# Changes to a minibinder at the strand edge of ribosomal protein bL21

A phenylalanine on a strand of the target offered a binder both a backbone to pair with and an aromatic ring to cover. The target was bL21, a protein of the large ribosomal subunit, and the binder was an 88-residue minibinder. All structures and outcomes described here were computed predictions, and none was measured in a laboratory.

Target sequence: MFAVIEANGKQIRVQEGDVLRLDRVTGGADQEVVFDRVLFAHDGNDFLAGSPLVQNATVTARILRQAKGRKVMVFHYKPKKRIRKRYGHRQPVTELRIEKIALS

Starting binder: GQIRIRPPELEIKKLGDKRARIRVKAKVYDDNGNLLNEVRLKINVEYEDELDEEDLLFITFMLLLKNMKSDEPKEINLTKEEVKKILQ

Structure prediction before any mutation:
């Protein structure tokens, strides 16, 4: 099961248990965040594509911490992303764990 | 609205030497349950890092999306660079 969400103008493939680092998500540590802009999903059986959004689909995450840095990591049981780093620039980032993908 | 692709008929064969072949037949529906198309793809995949089942399903899904309006069978060859781009 996976979903592709749109967050901060980016399209991100997520699975339950992934740890993400995203720019500027408002909230405190341990606060639940719901992403309701789901562009594509696989529910274990069917493939769903939004036109533009998959209906009745949400991704629930929990804020782990608010941090500074530009590392963008999608952590799941297989590493798939490169980390980019620039001199002298630090952006507020939010680290979240994906807790639930709901597709109905 | 949304597009629903019913469980595709999938055959995945790892050919050794970091190559795999995916044959897929999928029915594409609108959100009223009307059949829009049947898509048949043969995907030849070269990869550098081992791919698990979820990677292969994701590759298949992305290609189905790009070709969901095709009314003829298609063969698609993916280099390891293209595979990495899809999976990033």
């Amino acid at each position: 099961m996976f979903a592709v969400i749109e967050a901060n103008g980016k399209q991100i493939r997520v699975q339950e248990g992934d740890v993400l680092r995203l720019d500027r998500v408002t909230g405190g540590a341990d606060q639940e965040v719901v992403f309701d802009r789901v562009l594509f999903a696989h529910d274990g059986n069917d493939f769903l594509a939004g036109s533009p959004l998959v209906q009745n689909a949400t991704v629930t995450a929990r804020i782990l911490r608010q941090a500074k840095g530009r590392k963008v990591m999608v952590f799941h049981y297989k590493p798939k992303k490169r980390i980019r780093k620039r001199y002298g620039h630090r952006q507020p980032v939010t680290e979240l764990r994906i807790e639930k993908i709901a597709l109905s | 609205g949304q597009i629903r692709i019913r469980p595709p008929e999938l055959e995945i064969k790892k050919l050794g030497d970091k190559r795999a072949r995916i044959r897929v037949k999928a029915k594409v529906y609108d959100d009223n349950g009307n059949l829009l198309n049947e898509v048949r793809l043969k995907i030849n995949v070269e990869y550098e890092d081992e791919l698990d089942e979820e990677d292969l399903l994701f590759i298949t899904f992305m290609l189905l999306l790009k070709n969901m309006k095709s009314d003829e069978p298609k063969e698609i060859n993916l280099t390891k660079e293209e595979v990495k781009k899809i999976l990033q």

In the starting model, the binder's first strand paired with the target's, Gly1, Ile3 and Ile5 making backbone hydrogen bonds to target Ser51, Ala49 and Phe47, the phenylalanine in question. The binder's first helix lay across target Phe2, Val4, Phe40 and Phe47, and its Asp55 formed a salt bridge with target Arg13. Each variant was made from, and compared with, the best design so far, called the current lead.

## G1K and I3L

The first variant changed binder Gly1 and Ile3, which bonded to target Ser51 and Ala49. Given G1K and I3L, the binder was predicted to bind about as before, and neither change was kept. Both backbone bonds survived, probably because strand pairing depends little on these side chains. Among other shifts, binder Met68 reached target Ala49 and binder Phe58 left target Phe2.

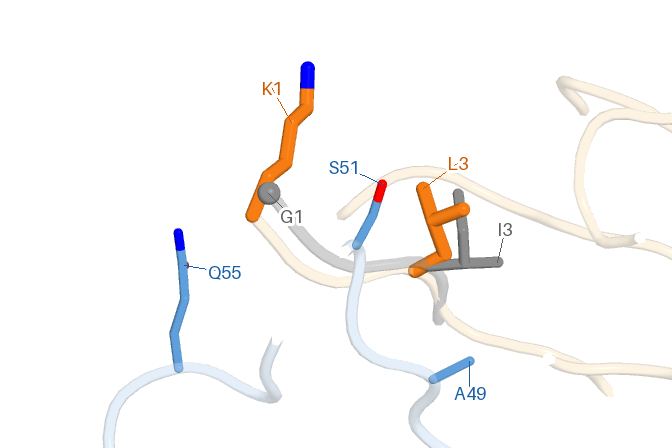
G1K and I3L near target Ala49, Ser51 and Gln55, with old side chains in gray, new ones in orange and target residues in blue. Each close-up shows one of several predicted models, with close polar atoms joined by dashes; the text follows the consensus of the predictions, so the two can differ.

## K85R

Lys85, in the binder's second helix, had no lasting contact with the target. When K85R was introduced, predicted binding stayed about the same, and the lead was retained. The arginine also stayed clear of the target, so exchanging one positive residue for another presumably mattered little.

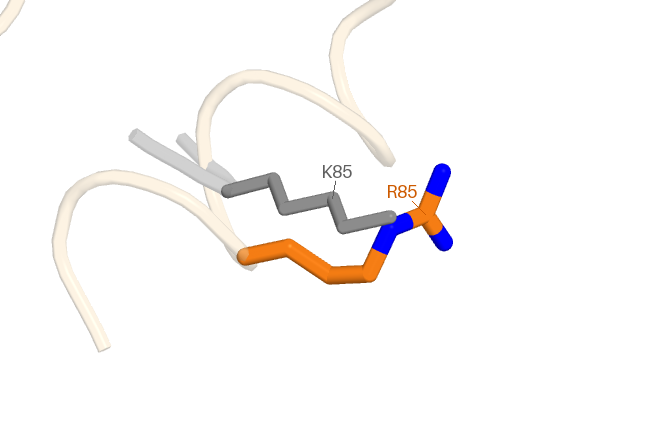
K85R, with no target residue near enough to be drawn.

## F61Y and L65P

In the binder's first helix, Phe61 lay against target Phe2, Phe40 and Phe47, and Leu65 against Phe40. With F61Y and L65P, the modelled hold on the target loosened, and the pair was discarded. The variant could not be placed reliably. Proline may have distorted the helix, or the tyrosine hydroxyl may have suited the nonpolar surface poorly.

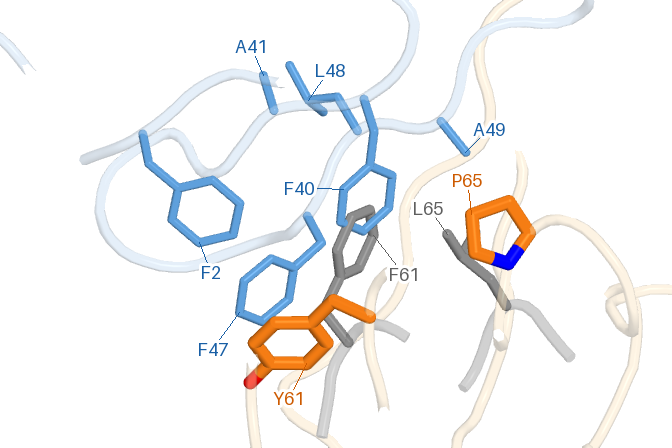
F61Y and L65P beside target Phe2, Phe40 and Phe47.

## F58A and F61I

Binder Phe58 covered target Phe2, Val4 and Arg13, a helical turn from Phe61 and its aromatic partners. The F58A and F61I changes compromised predicted affinity and were dropped. No dependable arrangement emerged. Removing both rings plausibly left too much of the hydrophobic patch uncovered, although the cost could not be divided between them.

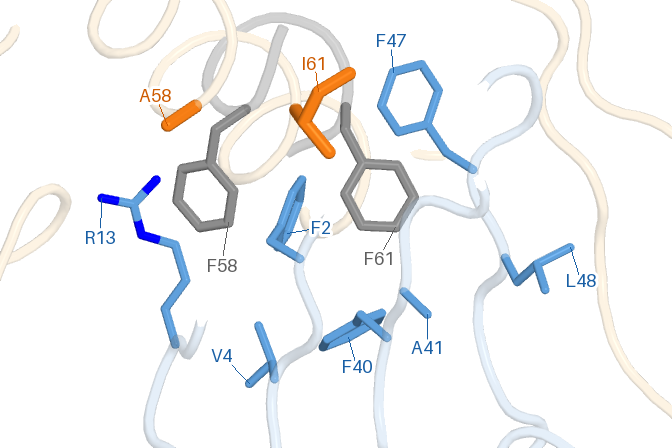
F58A and F61I with target Phe2, Val4, Arg13, Phe40 and Phe47.

## R4N

Arg4, on the binder's pairing strand, formed a salt bridge with target Asp46 and rested against Leu48. Grafting R4N onto the current lead loosened its predicted grip, so arginine stayed. The variant's position on the target was uncertain. Short, neutral asparagine probably replaced neither the positive charge near an acidic loop nor the long carbon chain against the leucine.

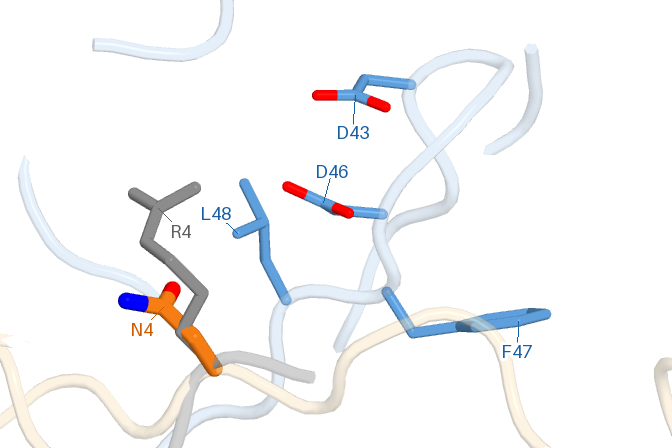
R4N near target Asp43, Asp46 and Leu48.

## R4K and P7I

This variant changed binder Arg4, the partner of target Asp46 and Leu48, together with Pro7, which touched target Asn45. Predicted binding after R4K and P7I was on par with that of the current lead, which remained. Lys4 kept the Leu48 contact but lost the salt bridge, while Ile7 met target Phe47 and binder Pro8 left it. A long, positive side chain may have sufficed at position 4, unless Ile7 offset a loss.

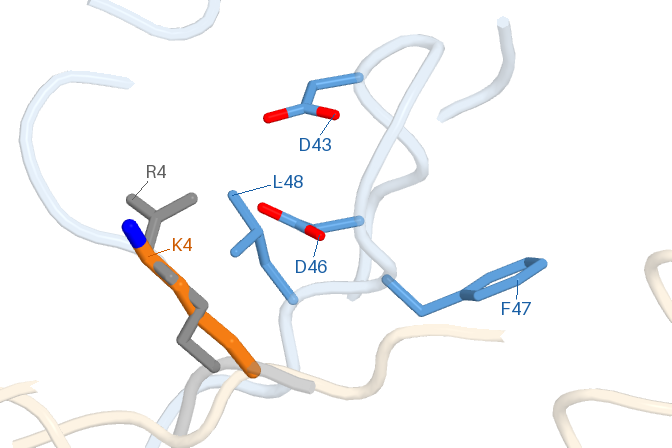
R4K near target Asp43, Asp46 and Leu48.

## F58P and F61L

Binder Phe58 and Phe61 together spanned the target patch from Val4 to Phe47. Given F58P and F61L, the binder was expected to bind worse, and the variant was set aside. Its placement was unresolved. Leucine preserved hydrophobicity, but proline both removed an aromatic ring and probably strained the helix, so leucine could not be judged separately.

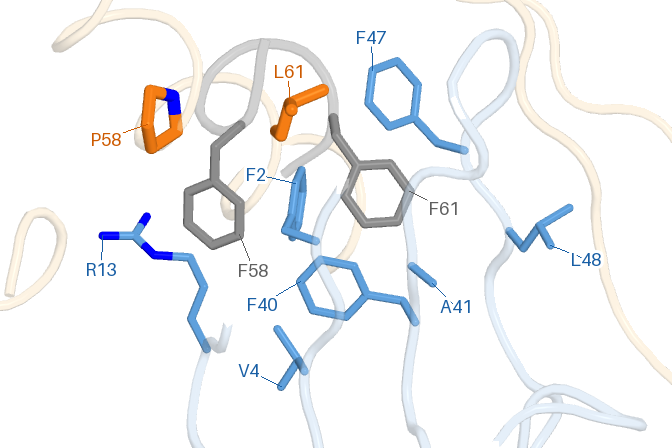
F58P and F61L beside target Phe2, Val4, Arg13, Phe40 and Phe47.

## R6I and P7F

Binder Arg6 only grazed target Asp46, and Pro7 rested on target Asn45. When R6I and P7F were introduced, computed binding stayed about the same, and neither was adopted. Ile6 lay against Asp46, and Phe7 replaced binder Pro8 against target Phe47. Binder Glu54 and Leu57 also settled against target Phe2 and Phe47, respectively. This end of the strand appeared to accept larger nonpolar groups without net benefit.

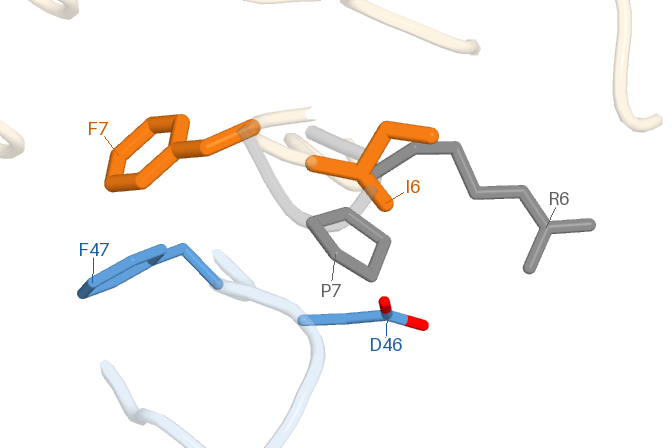
R6I and P7F near target Asp46 and Phe47, with the old binder laid onto the new pose.

## R4H and F58Q

Binder Arg4 engaged target Asp46 and Leu48, while Phe58 covered target Phe2, Val4 and Arg13. With R4H and F58Q, the predicted hold loosened, and the lead stood. No trustworthy complex was obtained. Histidine is shorter than arginine and mostly uncharged, and glutamine is polar where the target is largely not, so either could have been responsible.

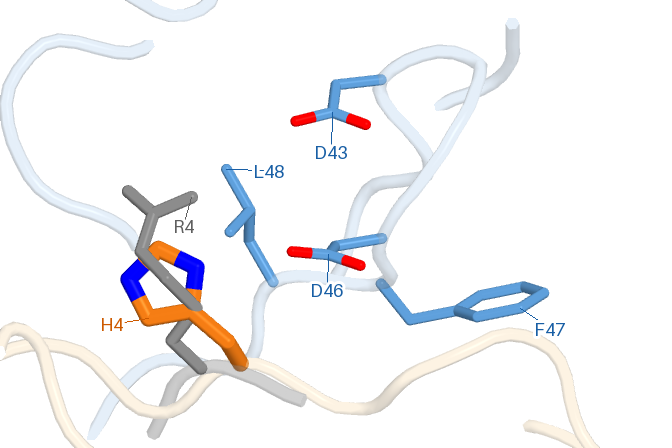
R4H near target Asp43, Asp46 and Leu48.

## I5A and L57V

Binder Ile5 met target Phe47 through both backbone and side chain, and Leu57 brushed target His42 and Phe47. The I5A and L57V changes lowered predicted affinity and were not kept. The binder's position became doubtful. Alanine can still pair as a strand, though less readily, and the smaller side chains may have left Phe47 poorly enclosed.

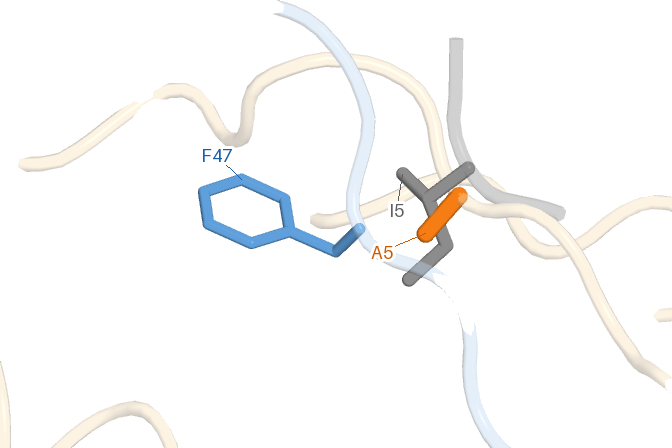
I5A beside target Phe47.

## F61N

Here the only change was at binder Phe61, which contacted target Phe2, Phe40 and Phe47. Grafting F61N onto the current lead weakened its modelled grip, and phenylalanine was retained. The variant found no reliable seat. In this design, a polar amide was probably a poor substitute among aromatic rings that offered it little hydrogen bonding.

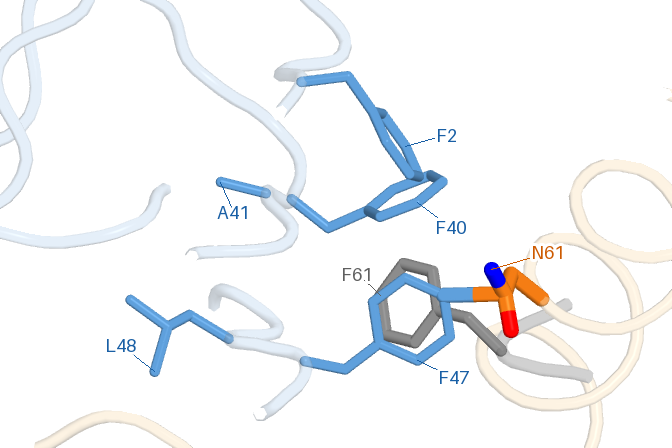
F61N among target Phe2, Phe40 and Phe47.

## R6M and L64H

Binder Arg6 lay at the edge of target Asp46, and Leu64 lay against target Phe47. Predicted binding after R6M and L64H was worse than that of the current lead, so both were discarded. The arrangement of the complex was uncertain. Since position 6 had tolerated isoleucine, the polar histidine beside Phe47 was the likelier cause, though it was never tested alone.

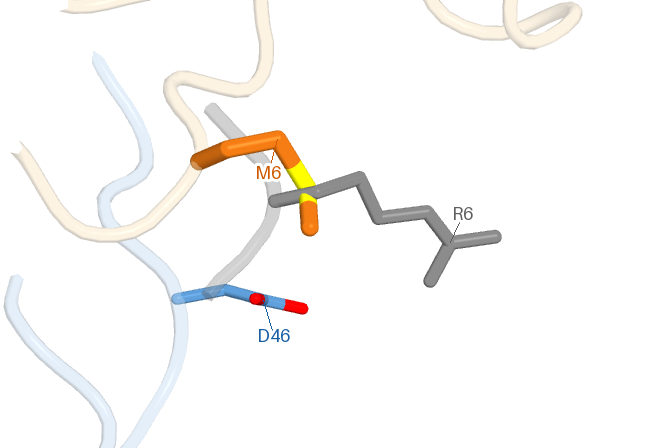
R6M near target Asp46.

## D71S

Asp71 sat in a binder loop without persistent target contact. Given D71S, the binder was predicted to bind no differently, and the change was not carried forward. Serine likewise made no lasting contact, suggesting that the lost negative charge contributed little.

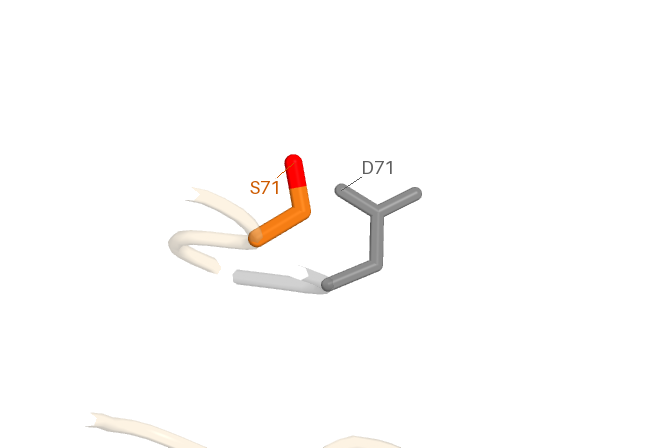
D71S, with no target residue within drawing range.

## L63Q and K84R

Neither Leu63, in the binder's first helix, nor Lys84, in its second, made steady contact with the target. When L63Q and K84R were introduced, predicted binding improved greatly, and this variant became the current lead.

Both new residues stayed off the interface. Elsewhere, binder Arg6 settled against target Asp46, Pro7 replaced Pro8 against target Phe47, and Glu54 bonded to the backbone of target Met1. An indirect effect on the binder's fold or seating was plausible, but neither change could be credited individually.

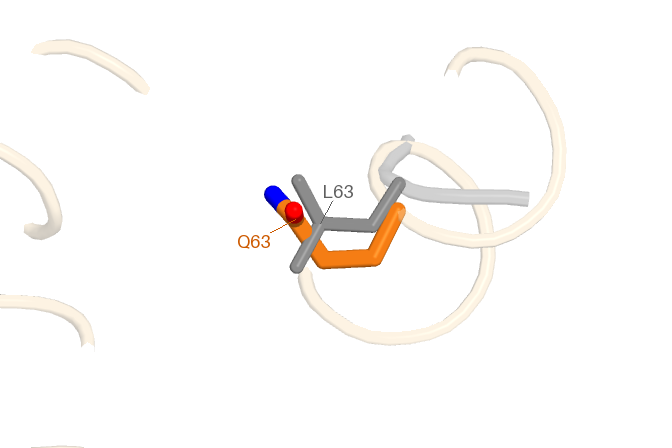
L63Q, with no target residue close enough to appear.

## F61G and M68S

In the new lead, binder Phe61 touched target Phe2, Phe40, Phe47 and Ala49, whereas the loop residue Met68 had no steady partner. With F61G and M68S, the modelled hold loosened sharply, and the pair was dropped. No credible placement remained. Losing both nonpolar side chains may have left this design without enough support, but their separate effects were unknown.

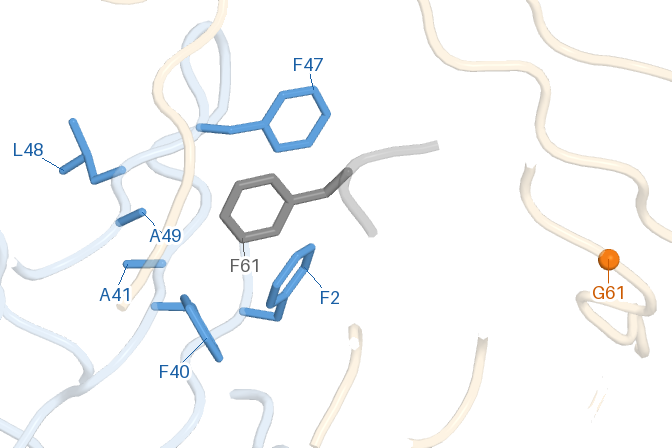
F61G near target Phe2, Phe40, Phe47 and Ala49, with the variant laid onto the earlier design's pose.

## L15F

Leu15 lay on the binder's first strand, clear of the target. The L15F change severely compromised predicted affinity and was not retained. Phe15 made no lasting contact either, but the recently gained contacts of binder Arg6, Pro7 and Glu54 disappeared. Pro7 returned to target Asn45 and Pro8 to target Phe47. The bulkier ring may have disturbed the binder's own packing and thereby shifted the strand.

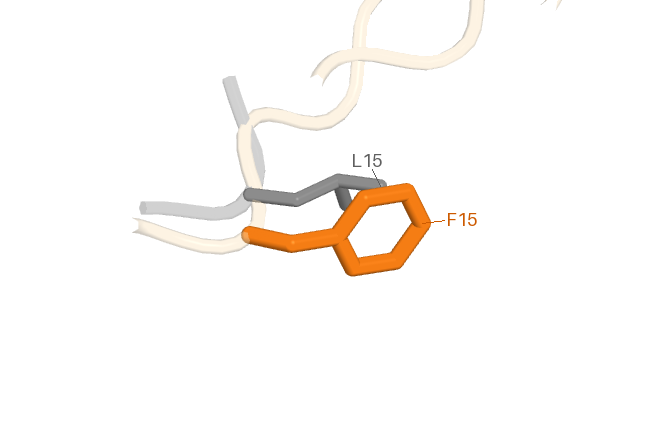
L15F, with the old binder laid onto the new pose and no target residue near enough to draw.

## F61L and L64F

Binder Phe61 lay among target Phe2, Phe40, Phe47 and Ala49, and Leu64 also touched Phe47. Grafting F61L and L64F onto the current lead greatly loosened its predicted grip, and the lead was kept. The variant could not be positioned with assurance. Because the swap preserved composition, the location of the bulk probably mattered, and a ring at position 64 may have crowded Phe47.

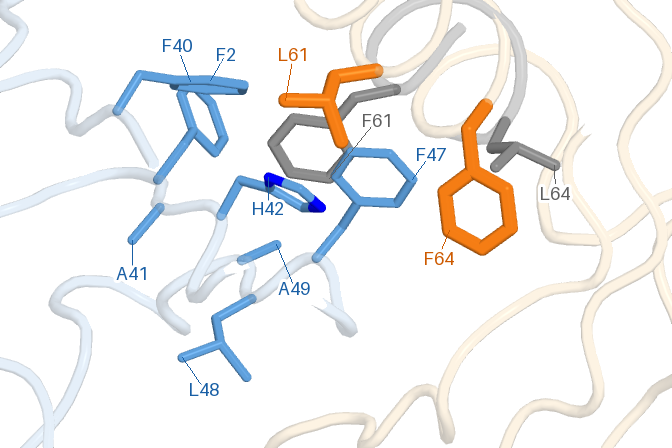
F61L and L64F near target Phe2, Phe40, His42 and Phe47, with the variant laid onto the earlier design's pose.

## P8I and K25I

In the current lead, neither Pro8 on the binder's first strand nor Lys25 on its second had a steady target contact. Predicted binding after P8I and K25I was far better than that of the lead, and both were carried forward.

Neither isoleucine engaged the target, although binder Glu54 exchanged its bond to target Met1 for contact with Phe2. The contacts did not explain so large a gain. Isoleucine favors strands, so the pair may have steadied the binder's sheet.

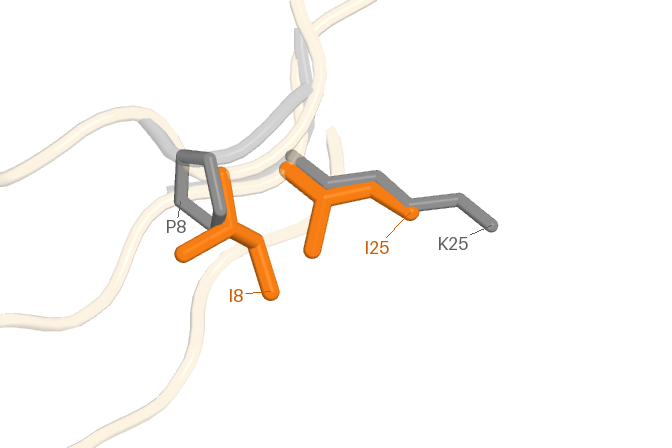
P8I and K25I, with no target residue close enough to be shown.

## F61G

Binder Phe61 still contacted target Phe2, Phe40, Phe47 and Ala49. Given F61G alone, the binder was predicted to bind better, and the variant became the current lead.

Gly61 only skimmed Phe40 and Phe47. Binder Leu57 now rested on target His42 and Phe58 reached target Phe40, while Ile5 lost its side-chain contact with Phe47 and Glu54 left Phe2. Removing the ring may have let the helix settle differently. The earlier glycine variant had carried M68S and lacked P8I and K25I, and either difference could account for the opposite outcomes.

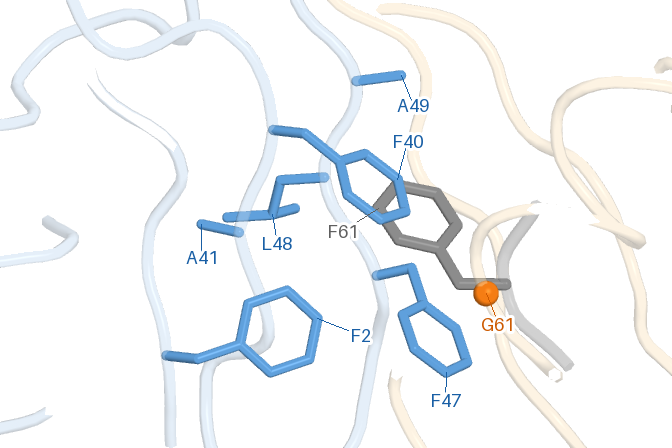
F61G near target Phe2, Phe40, Phe47 and Ala49.

## The resulting design

The best design overall carried P8I, K25I, F61G, L63Q and K84R. It was predicted to bind far better than the starting binder, with a confidently modelled interface.

Final binder: GQIRIRPIELEIKKLGDKRARIRVIAKVYDDNGNLLNEVRLKINVEYEDELDEEDLLFITGMQLLKNMKSDEPKEINLTKEEVRKILQ

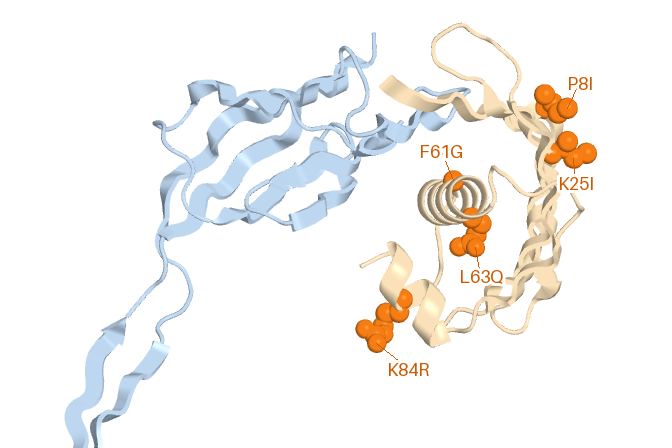
The whole final complex, with the target in pale blue, the binder in pale orange and side chains that differ from the start as orange spheres.

## What the target wants from a binder

The predictions favored a strand whose positions 1, 3 and 5 paired through the backbone with target Ser51, Ala49 and Phe47, with some freedom in the side chains at 1 and 3. Position 4 called for a long, positive residue. In the final model, binder Arg4 bridged target Asp43 and Asp46 and lay on Leu48, while binder Arg6 also bridged Asp46.

On the helix, the favored designs kept aromatic Phe58 over target Phe2, Val4, Arg13 and Phe40, and acidic Asp55 opposite Arg13. Binder Leu57 and Leu64, with Pro7 from the strand, covered target Phe47, while Met62 and Leu65 covered Phe40. Phe58, Leu57, Leu64 and Leu65 were changed only in pairs and Asp55 and Met62 never, so their individual importance remained an inference. Position 61 depended on context, since every replacement fared worse until glycine was tried alone in the design with Ile8 and Ile25.

The predictions argued against short, neutral residues at position 4, proline within the contacting helix, polar groups facing the aromatic patch, shrinking positions 5 and 57 together, and phenylalanine at position 15. The largest predicted gains came from paired changes outside the interface, which suggested that the residues supporting the strand and helix deserved as much attention as those touching the target.